Biochemist: The target is pyridoxine/pyridoxamine 5'-phosphate oxidase from Psychrobacter cryohalolentis, and the design is a 90-residue minibinder.

Target sequence: MSMDFSDQRLSYEKGQLDQQSIPASPFELLNVWMQQAIEENVQEPYAMSLATCGADNKPSVRIVLLREITDKGIVFYTNYESAKGQDIAENPNVEALFFWHKLERQIRISGSIAKIDADKSAAYFQKRPHDSQVGAWVSQPQSGEVANRDVMEQTFEQLKIDYPEGAAVPTPEFWGGYEITVNEIEFWQGRANRMHDRIVYHKEADGSFSTKRLLP

Starting binder: GDDAFDDAIAGVAEAIFEAFEDFYEEYGDFFFGSFNGFDDGDRYSRYYDLLEAIADAIRELFRDNGVSLDDVEIEIDPFDFELDVSRRPS

Predicted structure:
Amino acid sequence: MSMDFSDQRLSYEKGQLDQQSIPASPFELLNVWMQQAIEENVQEPYAMSLATCGADNKPSVRIVLLREITDKGIVFYTNYESAKGQDIAENPNVEALFFWHKLERQIRISGSIAKIDADKSAAYFQKRPHDSQVGAWVSQPQSGEVANRDVMEQTFEQLKIDYPEGAAVPTPEFWGGYEITVNEIEFWQGRANRMHDRIVYHKEADGSFSTKRLLP
Amino acid sequence: GDDAFDDAIAGVAEAIFEAFEDFYEEYGDFFFGSFNGFDDGDRYSRYYDLLEAIADAIRELFRDNGVSLDDVEIEIDPFDFELDVSRRPS
Repeated sequence: MSMDFSDQRLSYEKGQLDQQSIPASPFELLNVWMQQAIEENVQEPYAMSLATCGADNKPSVRIVLLREITDKGIVFYTNYESAKGQDIAENPNVEALFFWHKLERQIRISGSIAKIDADKSAAYFQKRPHDSQVGAWVSQPQSGEVANRDVMEQTFEQLKIDYPEGAAVPTPEFWGGYEITVNEIEFWQGRANRMHDRIVYHKEADGSFSTKRLLP
Repeated sequence: GDDAFDDAIAGVAEAIFEAFEDFYEEYGDFFFGSFNGFDDGDRYSRYYDLLEAIADAIRELFRDNGVSLDDVEIEIDPFDFELDVSRRPS
């Protein structure tokens, strides 16, 4: 008898989602789920929605891309002078959400956010493809607003003329990384198996994570 | 009103991921078949197309909640793959 292991399922392998068998670190589980999303051809698996809320108590939401999972959180890169940057400066509490419809999976992350070291942001910027480095300057050169797609594309093409492939592109002071230090993370698996629907990691006062399984 | 806007913003994450799924079901294998290795000049145009489709879904969400689109700001940055949704300043 031969078995097609691609059909024996995340449920079969989900001994890791059973509370007794899951990693002590949520970051190990996050890495496992991310790798599975890639293997199952989830499109843009690193895309997350990020909610911020400034001192005015008015939330805003955006898509950003996860770029790194660390020992304590997750990292993305952005324009610090955007609306999210203003909110974060006033209130570092954030919520991030991944939802992979194809896998019926959701990951919800609550935490506090801060800029990463500027030298690390610059090092990451300089490793980006040339066109990505140039693109970071498109939204900032003037008033910080790009009127429409045609203007954005014309600005991008002009900047590529000014900074051709191989030319050094300076790292913008307004561009860099944020780390969300995780306080709580929930792994949610859709309704195929009620006993394994939700695993929540909560950071304790001593820095360790406790786990709970929440049923539907 | 403010309550309607806040109700709509709460649904934005779901609208984003539903729009991802709808876009990829229609165009996914062709559009993103070489996504991670794709290096021609179209990459950011394709990101813009996807982000616009997501923006359209978000606009529909706000309309369904009774919010005027004059009160909603949606900004697209295809180079960092960002889409921001916020209240337009009055």

Where does it sit?

Structural biologist: Its second strand pairs with the target strand carrying V61 and I63. Its first helix covers a hydrophobic patch around target M48 and F99, while its second helix and a loop face R128, R149, M152 and F156. All structures and binding outcomes here are computed, not measured.

Biochemist: The first mutant has F81->V and E82->Y in the pairing strand. F81 rests on target I63 and L65; E82 touches V64, hydrogen-bonds to T78 and forms a salt bridge with K84. How does affinity respond?

Structural biologist: Predicted affinity falls sharply, and the binder cannot be placed reliably. Lost hydrophobic bulk, lost charge pairing or both could be responsible. The starting design remains the current lead.

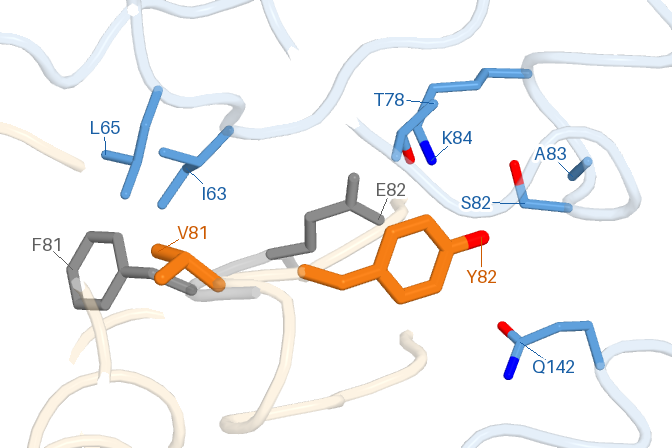
F81->V and E82->Y near target I63, L65, T78 and K84, with old side chains gray, new ones orange and target residues blue. These views use one predicted model apiece and draw its polar contacts as dashes; the text goes by what most predictions agree on, which may be fewer bonds.

Biochemist: Binder loop residue F79 lies against target G135, V138, M152 and F156, its backbone hydrogen-bonded to R128. Is F79->Y stronger or weaker?

Structural biologist: Neither; the prediction is comparable. Tyrosine keeps the packing, though not the backbone bond, so the pocket seems to tolerate a hydroxyl. The current lead stays.

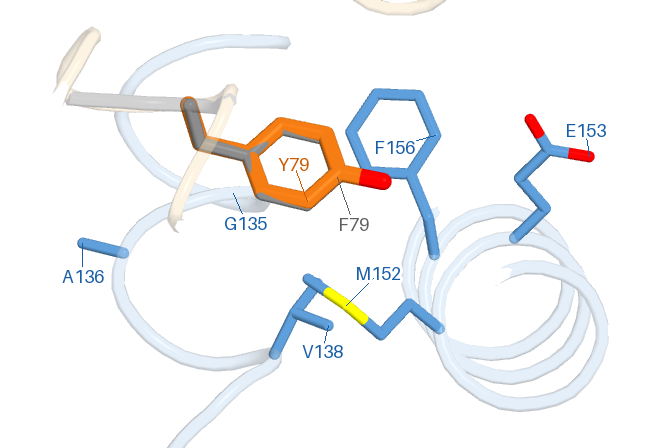
F79->Y beside target G135, V138, M152 and F156.

Biochemist: Now combine F79->Y, in that pocket, with N36->L, at a loop position with no persistent target contact. Is that likely to be stickier?

Structural biologist: Yes, it is predicted to be stickier, and becomes the current lead. Y79 packs as before, and L36 makes no lasting contact either. Since F79->Y alone is neutral, the gain seems to need N36->L, but the contacts don't explain why.

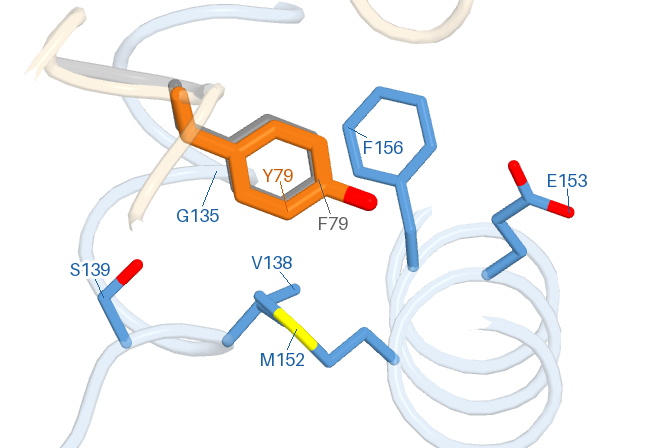
F79->Y in the double mutant, with target G135, V138, M152 and F156.

Biochemist: On that new lead, take Y48->Q and D77->H. Y48, in the second helix, leans on target R149; D77, in the first strand, hydrogen-bonds to S139. What would you anticipate?

Structural biologist: A large predicted decline, so neither is kept. Q48 still meets R149, and binder E52 gains a salt bridge to it, but H77 loses S139 and binder F17 slips off target F98. The missing ring or the missing hydrogen bond could each contribute.

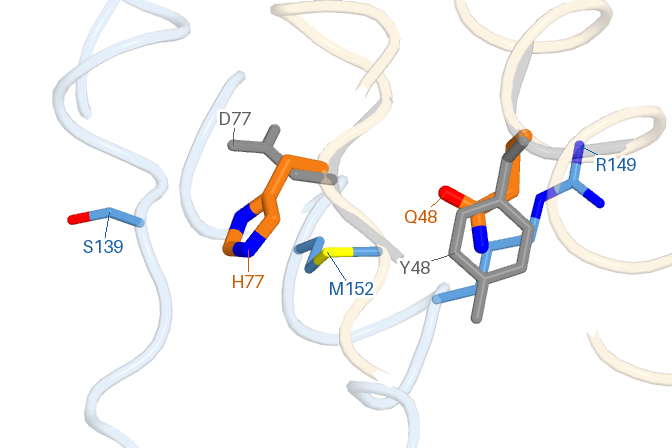
Y48->Q and D77->H with target S139, R149 and M152.

Biochemist: Binder L83 pairs backbone to backbone with target I63 and also rests its side chain there. What does L83->E do to binding?

Structural biologist: Decline, and a steep one in the prediction, with no dependable binding pose. A carboxylate against isoleucine probably gives up water without finding a partner. The current lead stands.

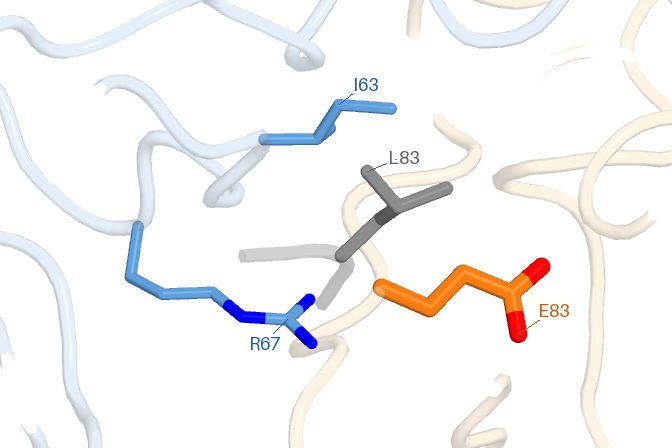
L83->E laid onto the earlier design's pose, with target I63 and R67.

Biochemist: Evaluate Y24->H with Y79->M. Y24, in the first helix, touches target Q43, and Y79 occupies the pocket by M152 and F156.

Structural biologist: Computed affinity drops heavily and the pose becomes uncertain, so both are discarded. Flexible methionine may fill the pocket less well than either aromatic ring, but the histidine could equally be at fault.

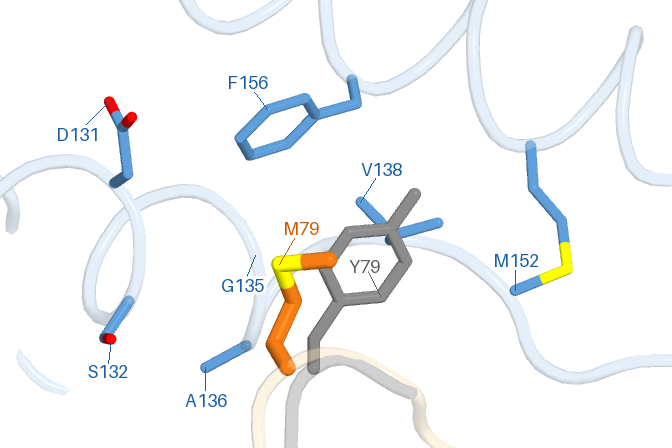
Y79->M among target G135, V138, M152 and F156.

Biochemist: F20, in the binder's first helix, contacts target E44, A47 and I63; E75, in its first strand, has no regular partner. Would F20->Y with E75->H be stronger or weaker?

Structural biologist: Weaker, by prediction, and not retained. Y20 touches Q43 and E44 and hydrogen-bonds to the E44 backbone, but leaves A47 and I63. H75 only grazes target E145. Trading hydrophobic contact for a polar bond may be the cost, though the mutations aren't separated.

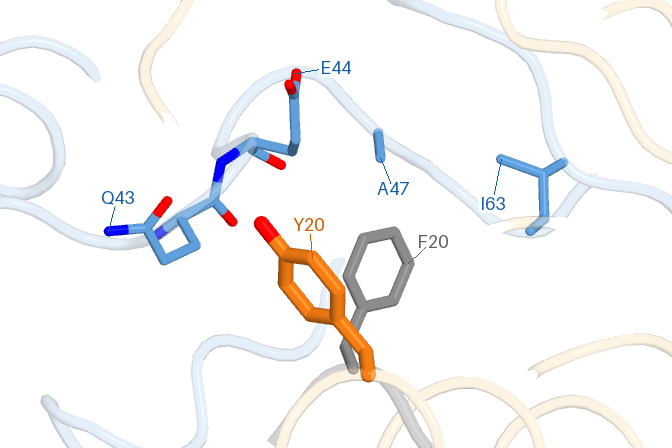
F20->Y with target Q43, E44, A47 and I63.

Biochemist: Binder V85 continues the strand pairing, backbone to backbone with target V61. Does V85->I make it stickier?

Structural biologist: No, it is expected to be less sticky, so valine stays. Isoleucine keeps the pairing and even adds side-chain contact with V61. The contacts don't account for the loss; perhaps the extra carbon crowds the interface.

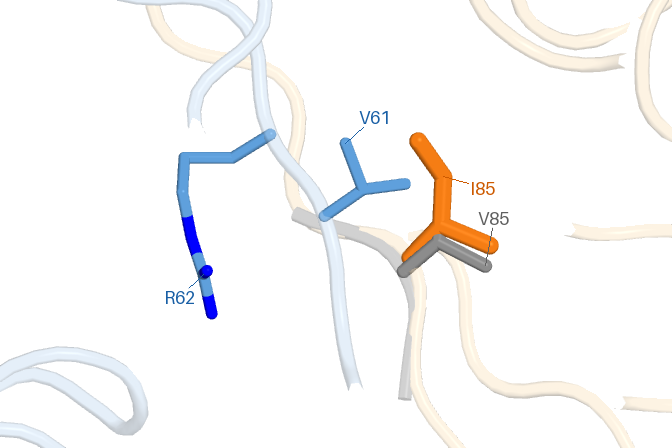
V85->I beside target V61 and R62.

Biochemist: Binder loop residue D80 forms a salt bridge with target R128 and a hydrogen bond with W175. What do you anticipate from D80->E?

Structural biologist: A predicted improvement, making this the current lead. Glutamate keeps both interactions and also touches A136. Its extra methylene probably adds packing while letting the carboxylate reach its partners comfortably.

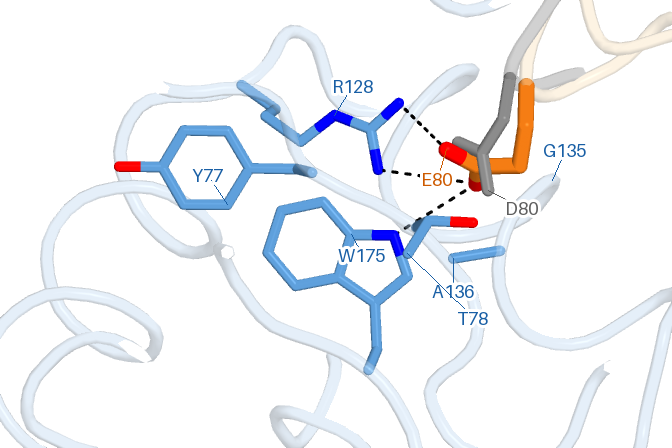
D80->E with target R128, A136 and W175.

Biochemist: Next come Y44->E and E80->L. Y44, in the second helix, hydrogen-bonds to target S132 and packs against F156, while E80 holds R128, A136 and W175. A verdict on the effect?

Structural biologist: Decline, a severe one as modelled, with no trustworthy pose. Leucine cannot replace the carboxylate's bonds, and glutamate puts a charge where a ring met F156. Either might be enough, and the current lead keeps Y44 and E80.

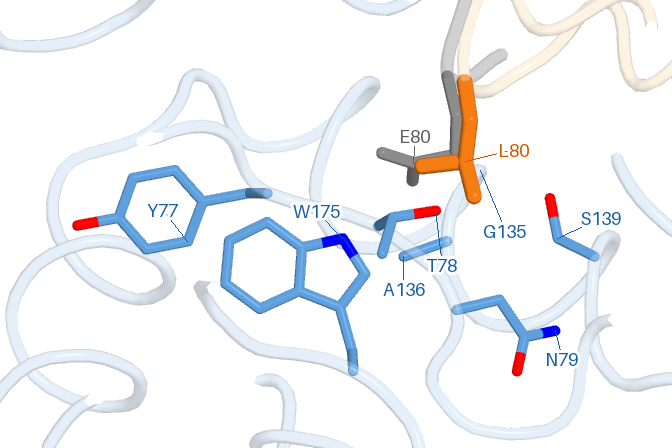
E80->L near target G135, A136 and W175.

Biochemist: I9, in the binder's first helix, sits on target V61, and loop residue S34 has no stable contact. How do I9->L and S34->N affect affinity?

Structural biologist: There is no discernible predicted effect, and neither is adopted. L9 touches both V61 and P59, N34 brushes Q43, and binder F32 loses its contact with Q43. Position 9 appears to accept either aliphatic shape.

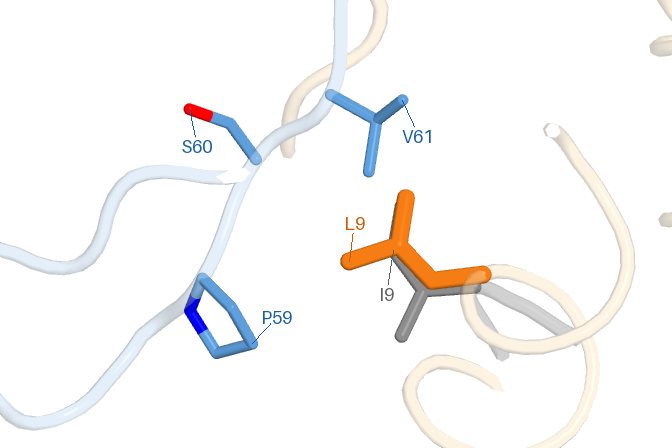
I9->L with target P59, S60 and V61.

Biochemist: Back to L83, which meets target I63 through both backbone and side chain. Is L83->I stronger or weaker?

Structural biologist: Far weaker in the prediction, so leucine stays. The binder shifts, and I83 loses the pairing, only skimming target V61, R62 and I63. Binder residues 75 to 77 find new contacts around target S139, P141 and Q142, while I9, F17 and F20 each lose one. Taken with the glutamate result, this suggests the position needs leucine's shape as well as its hydrophobicity.

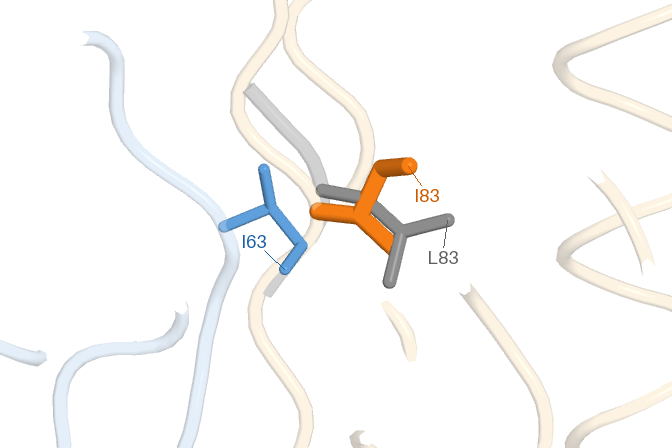
L83->I beside target I63.

Biochemist: F17, in the binder's first helix, covers target M48, L97, F98 and F99, with a backbone hydrogen bond to H101. Is F17->P likely to be stickier?

Structural biologist: No, predicted binding is weaker, and it isn't kept. Proline touches only F99 and H101; binder E18 gains contact with H101, and F32 leaves Q43. The small ring probably leaves much of the patch uncovered and may also strain the helix.

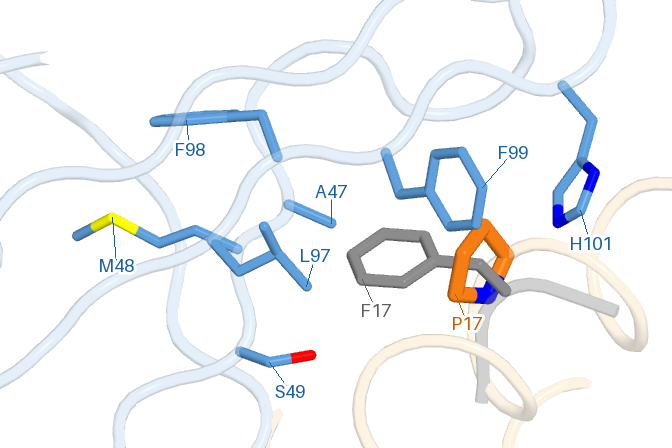
F17->P with target M48, L97, F98, F99 and H101.

Biochemist: What would you expect from F17->L, on that same patch, with R87->K? R87, in the pairing strand, lies against the like-charged target K58.

Structural biologist: A large computed decline, leaving the current lead in place. L17 reaches only L97 and F99, K87 has no lasting contact, and binder L83 loses its packing on I63. As with proline, reduced coverage at 17 is a plausible cause, though R87->K may share the blame.

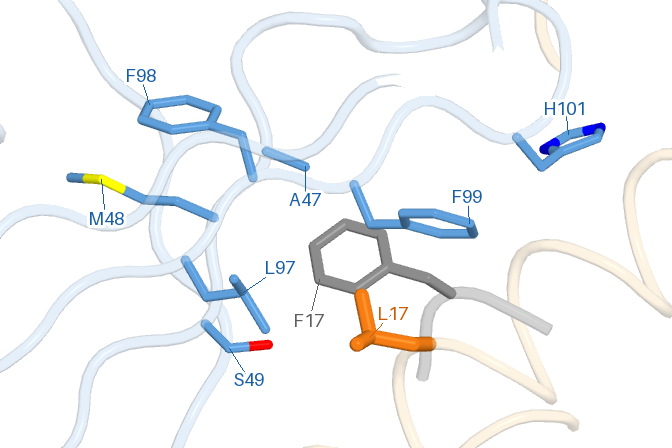
F17->L with target M48, L97, F98 and F99.

Biochemist: Binder loop residues F38 and D39 have no consistent target contacts. What is the consequence of F38->E with D39->E?

Structural biologist: None, as predicted binding is about the same, and they aren't carried forward. E38 remains free of the target, E39 comes near the like-charged target D131, and binder F32 loses Q43. These positions seem peripheral.

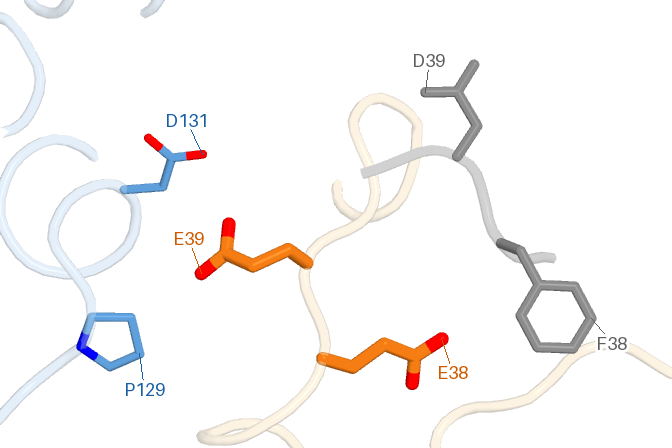
F38->E and D39->E near target P129 and D131, with the old binder laid onto the new pose.

Biochemist: Which design is best overall?

Structural biologist: The one carrying N36->L, F79->Y and D80->E. It is predicted to bind far better than the start, with a confidently modelled interface in which Y79 also hydrogen-bonds to the backbone of target M152.

Final binder: GDDAFDDAIAGVAEAIFEAFEDFYEEYGDFFFGSFLGFDDGDRYSRYYDLLEAIADAIRELFRDNGVSLDDVEIEIDPYEFELDVSRRPS

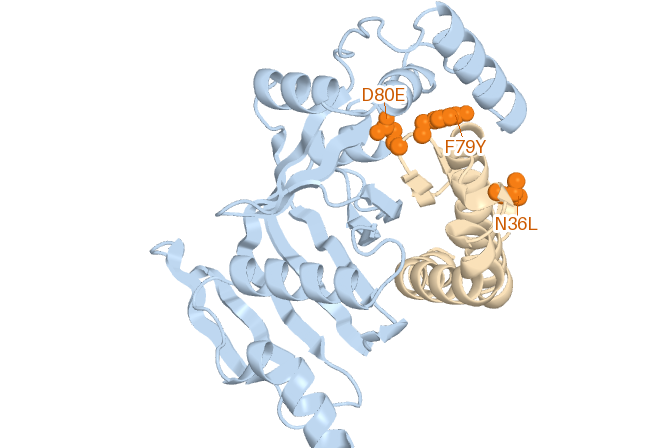
The final complex, with the target pale blue, the binder pale orange and side chains that differ from the start as orange spheres.

Biochemist: So what does this target want from a binder?

Structural biologist: The predictions favor a strand paired with target V61 and I63, with leucine at binder position 83 and valine at 85. They favor phenylalanine at 17 over the M48 and F99 patch, an aromatic ring at 79 by M152 and F156, and glutamate over aspartate at 80, facing R128 and W175. Leucine at 36 appears helpful for unexplained reasons.

They also support keeping F20, Y24, Y44, Y48, D77, F81, E82 and R87, though less firmly, because these change only in double mutants. Positions 9, 34, 38 and 39 look tolerant. The things to avoid are charge at 83, isoleucine at 83 or 85, a smaller side chain at 17 and, probably, losing the carboxylate at 80.